# Substitutions in an antibody Fv modelled against a SulA-like protein

The target is the SulA-like SOS-response cell division inhibitor from Idiomarina: MQTKLQTLIQQGLVWHGQVTDNQTATLSSGFSSLDTALGGGWQYPGLHEWQLQTPFSEQALLLPLIQHAVQQKLSVFWVNPPAWLSAAGLHHYGLNESMQVVVQTSAEKAAWAFEQILQTKNALALGWFAQKETTAQSVRRWYKAAQTGQMGVVLSEPALNEEARAYSNRVRLKLGESGVTLDILKRKVGWPLEGVVLN

The starting Fv, with heavy (H:) and light (L:) chains each numbered sequentially, is: VH: EVQLVESGGGLVQPGGSLRLSCAASGFTFSLYFMSWVRQAPGKGLEWVSLIGLSSISTYYADSVKGRFTISRDNSKNTLYLQMNSLRAEDTAVYYCARSNEPIVPKGLGVWGQGTLVTVSS VL: DIQMTQSPSSLSASVGDRVTITCQASQDISYDLNWYQQKPGKAPKLLIYDAKKLQTGVPSRFSGSGSGTDFTFTISSLQPEDIATYYCQQDGPFPLTFGQGTKVEIK

In silico complex, binder last:
């Protein structure tokens, strides 16, 4: 009984659904090691940063996240995605375009658009920003906006310094010979953790 | 067919109030920024107000700040402008306008026909 | 607030002429500049957005250029139906602001 339920939870088919008011809901990452480290998964509502140390490393985390978002009937918003993720990327993941919205615009308008999306219920917001665009003020505004909506992910190059930002979790993704690994630079439910392996 | 239809204009005395409505159809209303733009008789265009995808993000021209309130009801596909403490200089045709593209302000791509507001003793 | 200054305030040209209208912003607005056409008694119509991008259904004789503070709107060959007032408008920082308009007439 409990093994079967744990298997379904690990597969992302059954969330801990009736989580009490004292606990933040989570959306599974699709990887049991990462979900354990994050306290169940990506906090929802919440705002998370993925620092991309290795090009294309975000693909490993994006697929399970988007699949879970679609299963939860969330609309997925893509703000300034890289060219490889435009139309071809969406078809590669087998996603219905009616649940996807792609926004391509200038850095200033993108930050504003991202905030507006984060205020929208039933949304998953994915935004590609340079570190210079993720000021403490912008991230604080995004974090507050996310609390009225769903979940946001900010994707950027690695930070040159570790200035404080109001993210729920901050992770750094690396692609190595054994697959993708990540360091958790900040997490809501614990101390930083290095070398999490995504199998 | 994408359409915006304003209503609620009319004659009002200085200091009075009026509520404009804009009925939207033919597009997913909740994905677009909405704006009010006015034009006094014989004058140019003046931006009045803009509202984000929900009623949380609102912006106003200085000339109307504190007197006008923009709002939207996404379940009814309707934009509103509540105008209080009206002045003679508020006399204008009021246009409802939609952002050109979803989510970002890349111009005002769709306009209603306008509704006339006259503020006169 | 950003002031948008159009030049000229009015102009008269012959059919087939190249018409140029300029718009100057009081501070750098990058490419956040739009152009509208308004005919008497009608609502404005968006022609150009993001300084240079032609709106769907707008004839190719209309174009825009510029960035920063200086912007140009061009009608490459004026047609009789182009009689209108043209407005530039910035949508960078709030409040959004329009130029005063340029009235275009046929000689």
């Amino acid at each position: 009984m409990q093994t079967k339920l744990q298997t379904l939870i690990q597969q992302g088919l059954v969330w801990h659904g009736q989580v009490t008011d004292n606990q933040t809901a989570t959306l599974s990452s699709g990887f049991s090691s990462l979900d354990t480290a994050l306290g169940g998964g990506w906090q929802y509502p919440g705002l998370h940063e993925w620092q991309l140390q290795t090009p294309f490393s975000e693909q490993a985390l994006l697929l399970p996240l988007i699949q879970h978002a679609v299963q939860q009937k969330l609309s997925v918003f893509w703000v300034n995605p890289p060219a490889w993720l435009s139309a071809a990327g969406l078809h590669h993941y087998g996603l219905n375009e009616s649940m996807q919205v792609v926004v391509q615009t200038s850095a200033e308008k993108a930050a504003w658009a991202f905030e507006q999306i984060l205020q929208t219920k039933n949304a998953l917001a994915l935004g590609w920003f340079a570190q210079k665009e993720t000021t403490a003020q912008s991230v604080r505004r995004w974090y507050k906006a996310a609390q009225t909506g769903q979940m946001g992910v900010v994707l950027s190059e690695p930070a040159l310094n570790e200035e404080a930002r109001a993210y729920s979790n901050r992770v750094r993704l690396k692609l190595g010979e054994s697959g993708v690994t990540l360091d958790i630079l900040k997490r809501k439910v614990g101390w930083p953790l290095e070398g999490v392996v995504l199998n | 067919e994408v359409q915006l239809v304003e209503s609620g204009g009319g004659l009002v005395q200085p200091g009075g109030s009026l509520r404009l409505s804009c009925a939207a159809s033919g597009f997913t209303f909740s994905l677009y920024f909405m704006s009010w733009v006015r034009q006094a008789p014989g004058k140019g265009l003046e931006w009045v107000s803009l509202i984000g995808l929900s009623s949380i993000s609102t912006y106003y021209a200085d000339s109307v700040k504190g007197r006008f309130t923009i709002s939207r009801d996404n379940s009814k596909n309707t934009l509103y402008l509540q105008m209080n403490s009206l002045r003679a200089e508020d006399t204008a045709v009021y246009y409802c306008a939609r952002s050109n593209e979803p989510i970002v302000p890349k111009g005002l791509g769709v306009w209603g026909q306008g509704t006339l507001v006259t503020v006169s003793s | 607030d950003i002031q948008m200054t159009q030049s000229p305030s009015s102009l008269s040209a012959s059919v087939g002429d190249r018409v140029t209208i300029t718009c100057q912003a009081s501070q750098d607005i990058s490419y956040d500049l739009n152009w509208y056409q308004q005919k008497p008694g009608k609502a404005p119509k968006l022609l150009i957005y993001d300084a240079k991008k032609l709106q769907t259904g707008v004839p190719s004789r209309f174009s825009g250029s510029g960035s920063g503070t200086d912007f140009t709107f061009t009608i490459s060959s004026l047609q009789p139906e182009d009689i209108a007032t043209y407005y530039c408008q910035q949508d960078g920082p709030f409040p959004l602001t329009f130029g005063q308009g340029t009235k275009v007439e046929i000689k």

Every structure and effect described here is a model's prediction and has not been verified by measurement.

Mutant 1. H:I103V and H:P105V alter CDR-H3, whose original contacts are unknown because the starting design cannot be placed reliably on the target. Following these substitutions, predicted binding is greatly enhanced, and the mutant becomes the running best. H:Val103 sits among target residues (written without a prefix) Phe77 and Val103 on strands and Ala113 and Ile117 on a helix. H:Val105 lies against Trp112 and makes a backbone hydrogen bond to Lys109. The smaller side chain at H:103 may fit this hydrophobic patch better, and removing proline frees the backbone, but their effects cannot be separated.

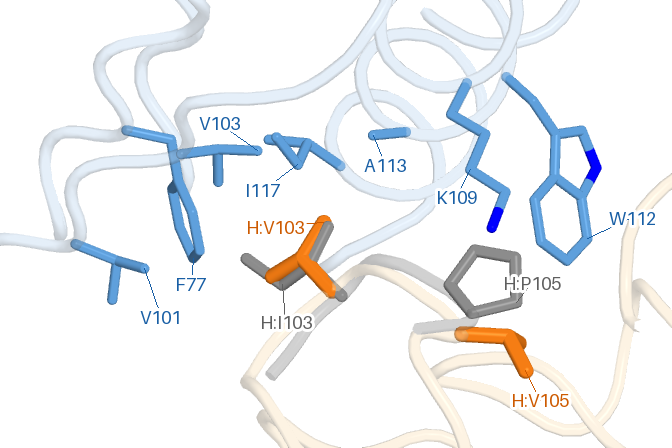
H:I103V and H:P105V near target Phe77, Val103, Lys109, Trp112 and Ile117, with old side chains gray, new ones orange and target residues blue. In every panel, a dashed line is a polar contact in that particular model; some don't hold up in repeat predictions, and the text doesn't count them.

Mutant 2. H:F33I, H:V105S, L:D32R and L:F94I replace three residues that contact Trp112 (H:Phe33 also reaches Gln116) and the aspartate that forms a salt bridge with Lys109. Once they are in the sequence, predicted affinity is much lower. H:Ile33 still meets Trp112, but H:Ser105 and L:Ile94 do not, and H:Leu31 loses Val101. L:Arg32 pairs with Glu108 while bringing positive charge close to Lys109. Poorer coverage of the tryptophan and charge repulsion may both contribute.

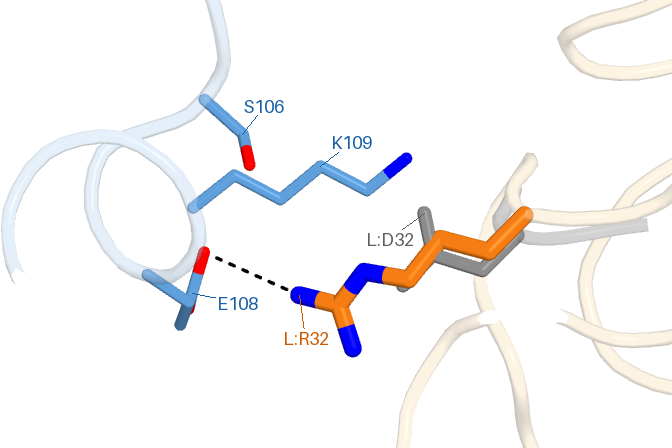
L:D32R beside target Ser106, Glu108 and Lys109.

Mutant 3. H:I56A shortens a CDR-H2 residue that rests against Gln119, H:E101F replaces one with no stable contact, and H:V103I and H:V105P remove the valines facing the hydrophobic patch and Trp112. With the binder modified in this way, its predicted affinity falls sharply. No reliable binding mode remains. The return to the starting behavior is consistent with a need for one or both valines, although the other substitutions could share the blame.

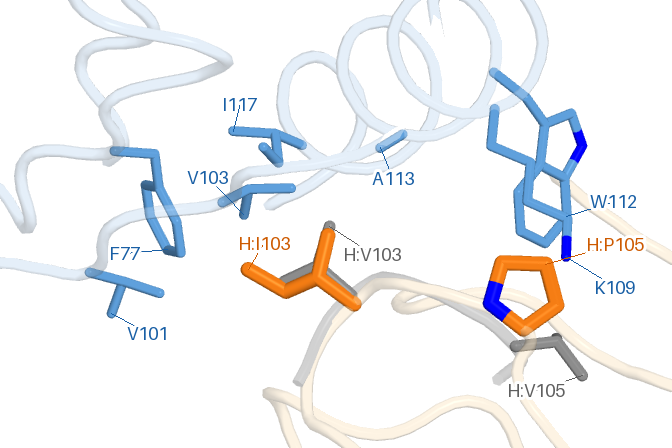
H:V103I and H:V105P with target Phe77, Val103, Lys109, Trp112 and Ile117.

Mutant 4. H:K106E replaces a CDR-H3 lysine hydrogen-bonded to the backbone of Gln104, and L:D32N neutralizes the CDR-L1 partner of Lys109. Introducing the pair decreases predicted affinity, so the running best stands. H:Glu106 bonds to Thr105 in the same target loop, and L:Asn32 retains a hydrogen bond to Lys109. Trading a salt bridge for a neutral bond may be costly in this particular background.

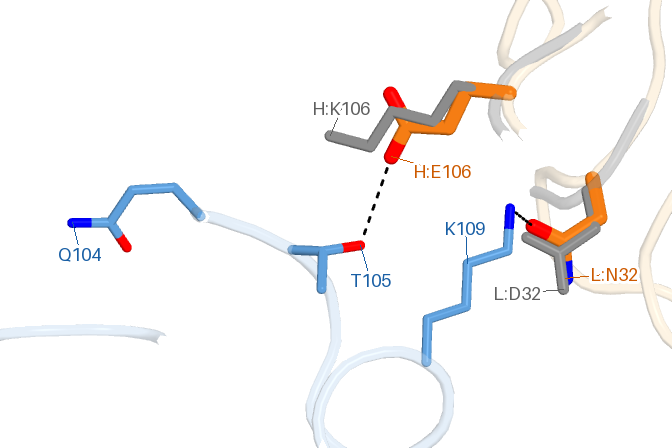
H:K106E and L:D32N near target Gln104, Thr105 and Lys109.

Mutant 5. H:S99G removes a side chain at the base of CDR-H3 that has no lasting contact with the target. When it is put into the binder, predicted affinity rises, and the substitution is carried forward. The glycine makes no contact either, but H:Ile56 now reaches Thr148 and L:Asp32 lies against Lys109, while H:Phe33 leaves Gln116. The benefit is presumably indirect, with glycine letting the loop settle differently.

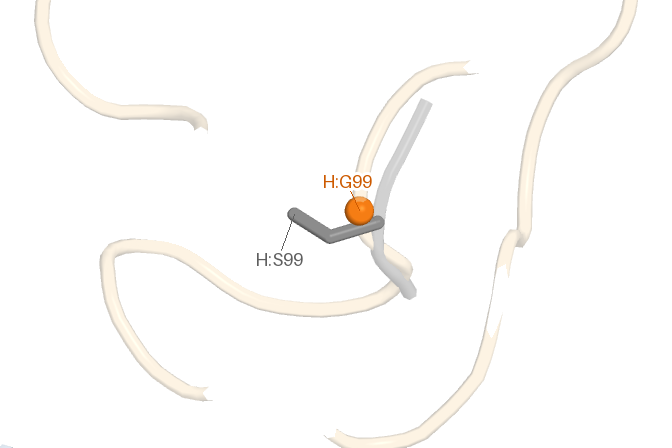
H:S99G, with no target residue close enough to be drawn.

Mutant 6. H:I56A trims the side chain touching Gln119 and Thr148, and H:K106Y replaces the lysine beside Gln104 and Thr105. In terms of predicted binding, these substitutions make the binder inferior to the running best. H:Tyr106 hydrogen-bonds to Thr105 and contacts Lys109, whereas H:Ala56 only grazes Gln119. Alanine is probably too short to cover this edge of the site, though it is not tested alone.

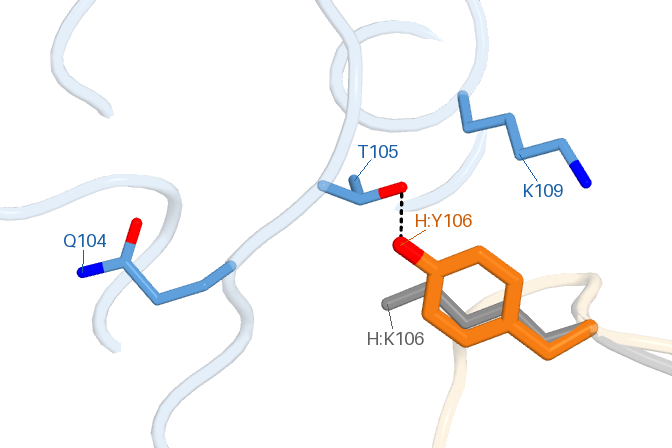
H:K106Y near target Gln104, Thr105 and Lys109.

Mutant 7. H:S57E replaces a CDR-H2 serine hydrogen-bonded to Gln116 and Gln119, and L:D50Y a CDR-L2 aspartate that brushes Lys109. Following these substitutions, modelled binding is greatly reduced. H:Glu57 keeps a bond to Gln116 and gains a salt bridge with Arg141, but approaches the like-charged Glu115, while L:Tyr50 only skims Ser106. H:Leu50 and H:Tyr59 lose their packing against Trp112. The new salt bridge apparently cannot offset the repulsion and lost packing.

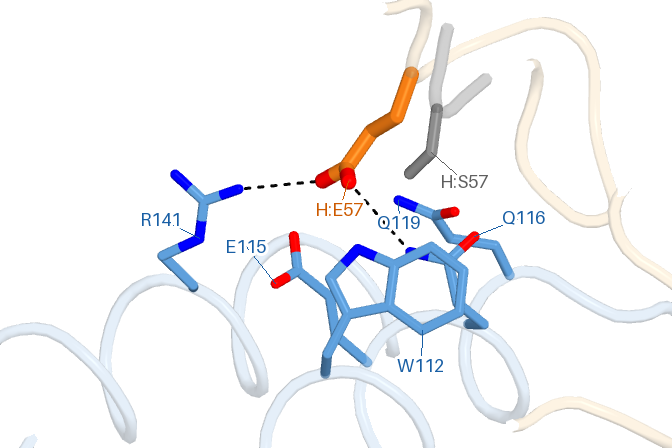
H:S57E among target Trp112, Glu115, Gln116, Gln119 and Arg141.

Mutant 8. H:F33M replaces a ring lying against Trp112, and H:G52L adds a side chain where glycine lightly contacts Gln116. Once both are in the sequence, expected affinity is far lower. The model no longer finds a dependable binding position. Leucine may crowd a spot where CDR-H2 passes close to the target helix, but an effect of the methionine cannot be excluded.

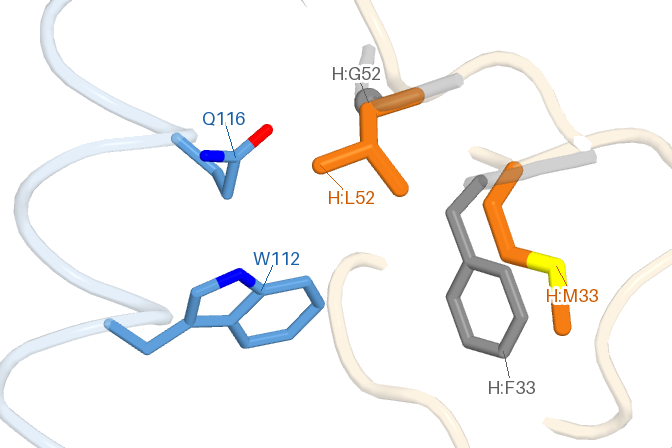
H:G52L and H:F33M with target Trp112 and Gln116.

Mutant 9. H:L31K replaces a CDR-H1 leucine lying on Phe77 and Val101, H:G52Q and H:S57H enlarge residues facing Gln116, and L:D50Y removes the aspartate near Lys109. With these modifications, the binder's computed affinity drops steeply. Its placement is again uncertain. Plausible causes are a charge introduced against a hydrophobic surface and excess bulk in CDR-H2.

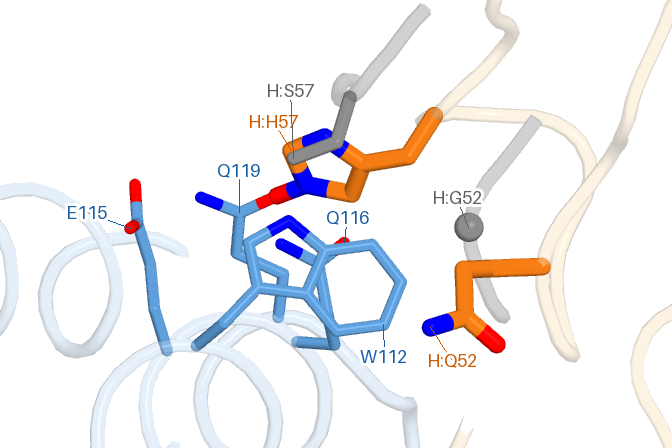
H:S57H and H:G52Q with target Trp112, Glu115, Gln116 and Gln119.

Mutant 10. H:F33M alters a Trp112 contact, H:S54G and L:D50S alter marginal contacts with Gln119 and Lys109, respectively, and L:D91M removes a CDR-L3 salt bridge with Lys109. Introducing them greatly decreases predicted affinity. H:Met33 touches Trp112 and Gln116, but H:Gly54 and L:Ser50 lose contact, and H:Leu31 leaves Val101. L:Met91 offers Lys109 only a backbone hydrogen bond, and the salt bridge from L:Asp32 also disappears. Leaving the lysine without an acidic partner is a likely cause.

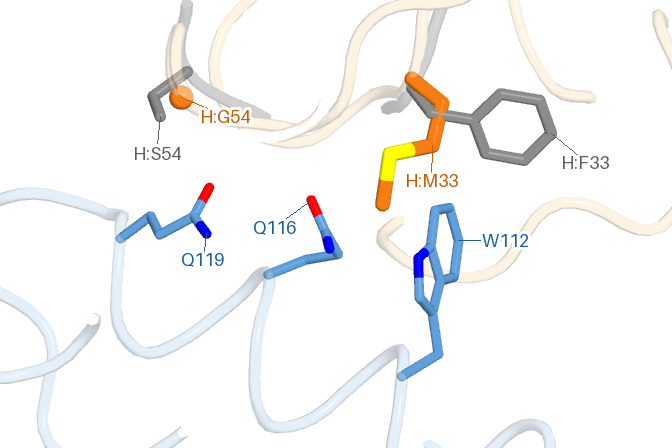
H:F33M and H:S54G near target Trp112, Gln116 and Gln119.

Mutant 11. H:S57P removes the hydroxyl that bonds to Gln116 and Gln119, and L:F94M replaces a CDR-L3 ring resting on Trp112. When these are put into the binder, modelled affinity falls. H:Pro57 meets Trp112, and H:Leu53 and H:Ile56 gain backbone bonds to Gln116. However, L:Met94 and H:Leu50 lose contact with Trp112, H:Tyr59 loses its hydrogen bond to it, and H:Ile56 leaves Thr148. As in mutant 2, a looser enclosure of the tryptophan may be responsible.

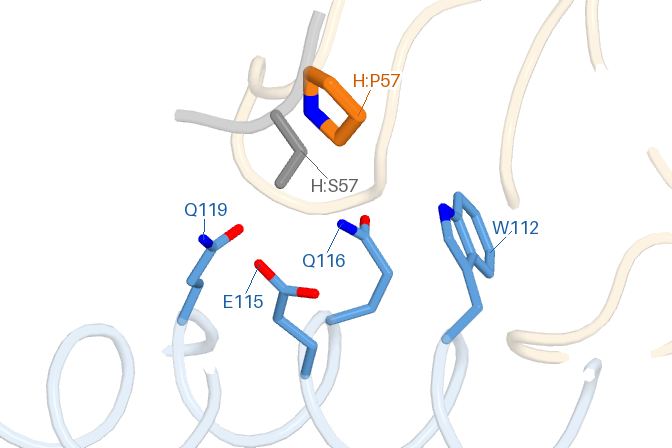
H:S57P near target Trp112, Glu115, Gln116 and Gln119.

Mutant 12. H:F33A removes a ring contacting Trp112, H:K106E replaces the lysine at Gln104 and Thr105, L:D32N removes a salt bridge with Lys109, and L:D50E lengthens an aspartate near that lysine. In predicted binding, the result is superior to the running best, and all four are carried forward. H:Glu106 bonds to Thr105, and L:Asn32 bonds to Glu108 while lying against Lys109. H:Ala33 only brushes Trp112, and L:Glu50 has no stable contact. The contacts do not explain the gain. Because H:K106E and L:D32N were unfavorable in mutant 4, the outcome presumably depends on their combination with H:Ala33, L:Glu50 or H:Gly99.

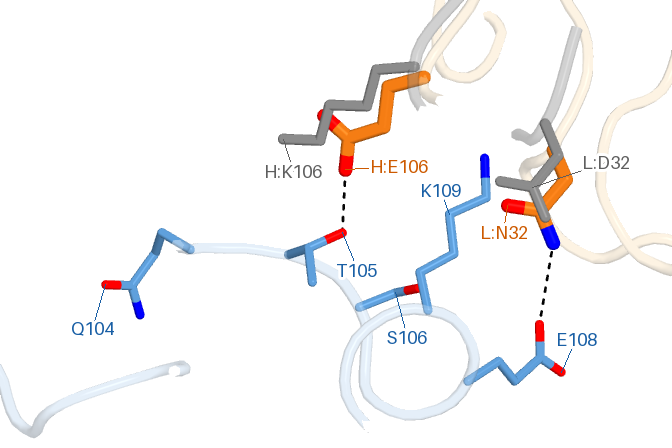
H:K106E and L:D32N near target Gln104, Thr105, Glu108 and Lys109.

Mutant 13. H:G52Y, H:P102L, H:V103F and L:N32Y enlarge, respectively, the glycine near Gln116, a proline skimming Val101 and Val103, the valine in the hydrophobic patch and the asparagine at Glu108 and Lys109. Following these substitutions, predicted binding is strongly reduced. The Fv docks differently, with H:Tyr52 at Leu63 and His92, H:Phe103 at Gln59 and Leu175, and L:Tyr32 at His91, while H:Leu102 has no stable partner. The original site probably cannot accommodate this much bulk.

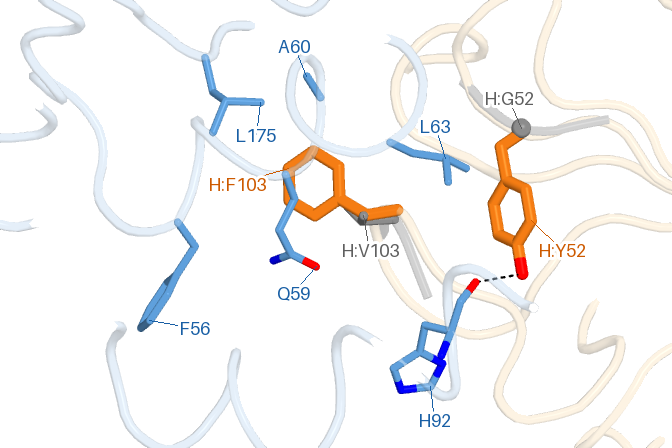
H:V103F and H:G52Y near target Gln59, Leu63, His92 and Leu175, with the old binder superimposed on the mutant's pose.

Mutant 14. H:L31F changes the contact with Phe77 and Val101, H:V104L and H:E106R change those with Thr105, and L:N32S changes that with Glu108 and Lys109. Once they are in the sequence, predicted affinity is essentially unchanged, and the running best is retained. H:Phe31 additionally reaches Ser75, and H:Leu104 reaches Val103. H:Arg106 bonds to Thr105 and the Gln104 backbone, and L:Ser32 to Lys109, but H:Val105 loses its backbone bond. Gains and losses may cancel, and H:106 appears to tolerate either charge.

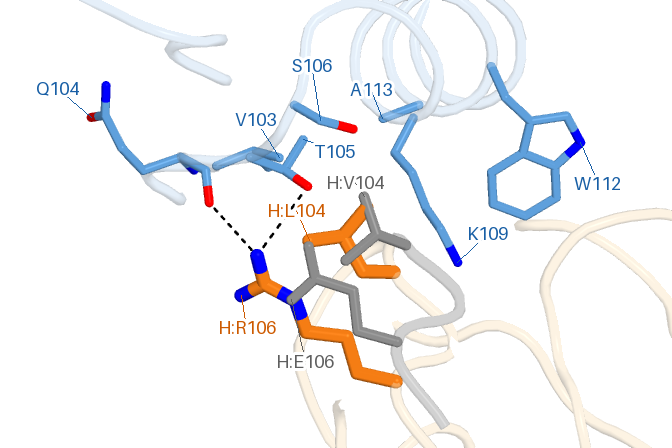
H:V104L and H:E106R near target Val103, Gln104, Thr105 and Lys109.

Mutant 15. H:L53V shortens a leucine that grazes Gln116 and Thr120, and H:Y59L replaces a tyrosine that both hydrogen-bonds to and lies against Trp112. With the binder so modified, its expected affinity falls. H:Val53 contacts Gln116, H:Ser54 takes over the Gln119 bond from H:Ser57, and H:Glu106 gains a salt bridge with Lys109. H:Leu59 hardly reaches Trp112, and H:Val105 loses it. The new contacts seemingly fail to make up for those lost at the tryptophan.

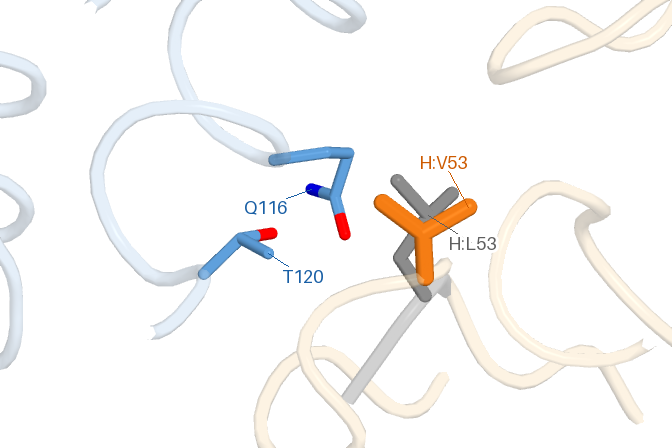
H:L53V beside target Gln116 and Thr120.

Mutant 16. H:L53I alters the leucine near Gln116 and Thr120, H:S57G removes the hydroxyl bonded to Gln116 and Gln119, H:Y59P removes the ring at Trp112, and L:E50D shortens a residue without stable contact. Introducing these leaves predicted affinity about the same, and they are not kept. H:Gly57, H:Pro59 and L:Asp50 make no lasting contact, and H:Val105 leaves Trp112. However, H:Ile53 lies against Gln116 and Ile117, and both it and H:Ser54 hydrogen-bond to Gln116. This closer fit to the helix may compensate, suggesting that neither H:Ser57 nor H:Tyr59 is indispensable.

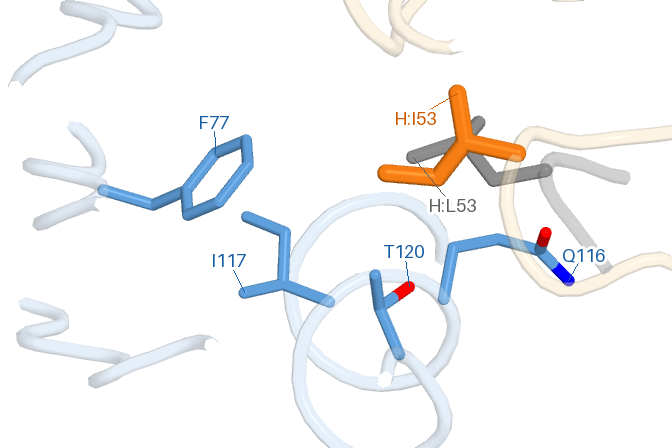
H:L53I near target Phe77, Gln116, Ile117 and Thr120.

Mutant 17. H:T28R and L:K52D change residues with no stable contact, H:E106T replaces the partner of Thr105, and L:N32D restores a charge beside Glu108 and Lys109. When these are put into the binder, computed affinity roughly holds, and the running best stays. H:Arg28 bonds to the Ser98 backbone, H:Thr106 only brushes Thr105 and Lys109, and L:Asp52 remains out of contact. L:Asp32 regains its salt bridge with Lys109 but sits near Glu108, so attraction and repulsion may offset each other.

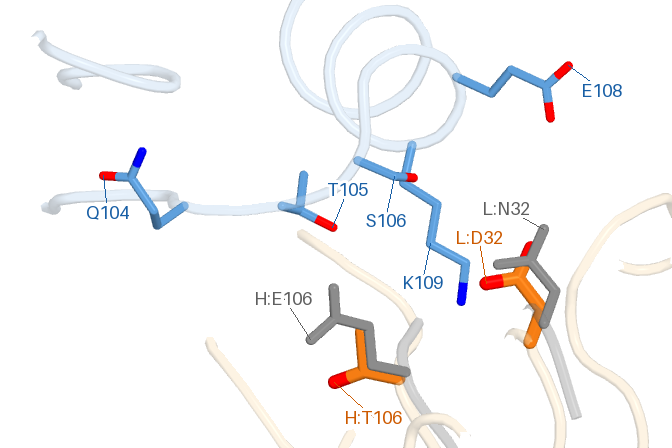
L:N32D and H:E106T near target Thr105, Glu108 and Lys109.

The best design overall is mutant 12, which carries H:F33A, H:S99G, H:I103V, H:P105V, H:K106E, L:D32N and L:D50E. It is predicted to bind far better than the starting design, through a confidently modelled interface. Its sequence is: VH: EVQLVESGGGLVQPGGSLRLSCAASGFTFSLYAMSWVRQAPGKGLEWVSLIGLSSISTYYADSVKGRFTISRDNSKNTLYLQMNSLRAEDTAVYYCARGNEPVVVEGLGVWGQGTLVTVSS VL: DIQMTQSPSSLSASVGDRVTITCQASQDISYNLNWYQQKPGKAPKLLIYEAKKLQTGVPSRFSGSGSGTDFTFTISSLQPEDIATYYCQQDGPFPLTFGQGTKVEIK

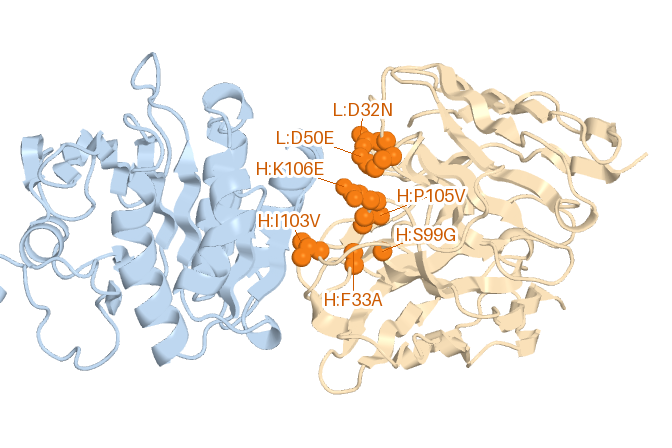
The final complex, with the target pale blue, the binder pale orange and side chains that differ from the start as orange spheres.

Against this target, the predictions favor a compact hydrophobic residue, valine at H:103, in the patch formed by Phe77, Val103, Ala113 and Ile117, with leucine or phenylalanine at H:31 covering Phe77 and Val101. They favor surrounding Trp112 with aliphatic and aromatic side chains, here H:Leu50, H:Tyr59, H:Val105 and L:Phe94, although a ring at H:33 is unnecessary. Lys109 is best served by an acidic partner at L:91, with a small polar or acidic residue at L:32 beside it and Glu108. Hydrogen bonds to Gln116 and Gln119, from H:Ser57 or neighboring residues, and H:Ile56 against Gln119 and Thr148 complete the helical contacts. Glycine is favored at H:99, and H:106 accepts varied polar residues near Thr105.

The predictions disfavor, always in combination with other substitutions, bulk at H:52 or H:103, proline at H:105, a charge against Phe77, and like charges near Lys109 or Glu115. They also disfavor uncovering Trp112 without compensating contacts elsewhere.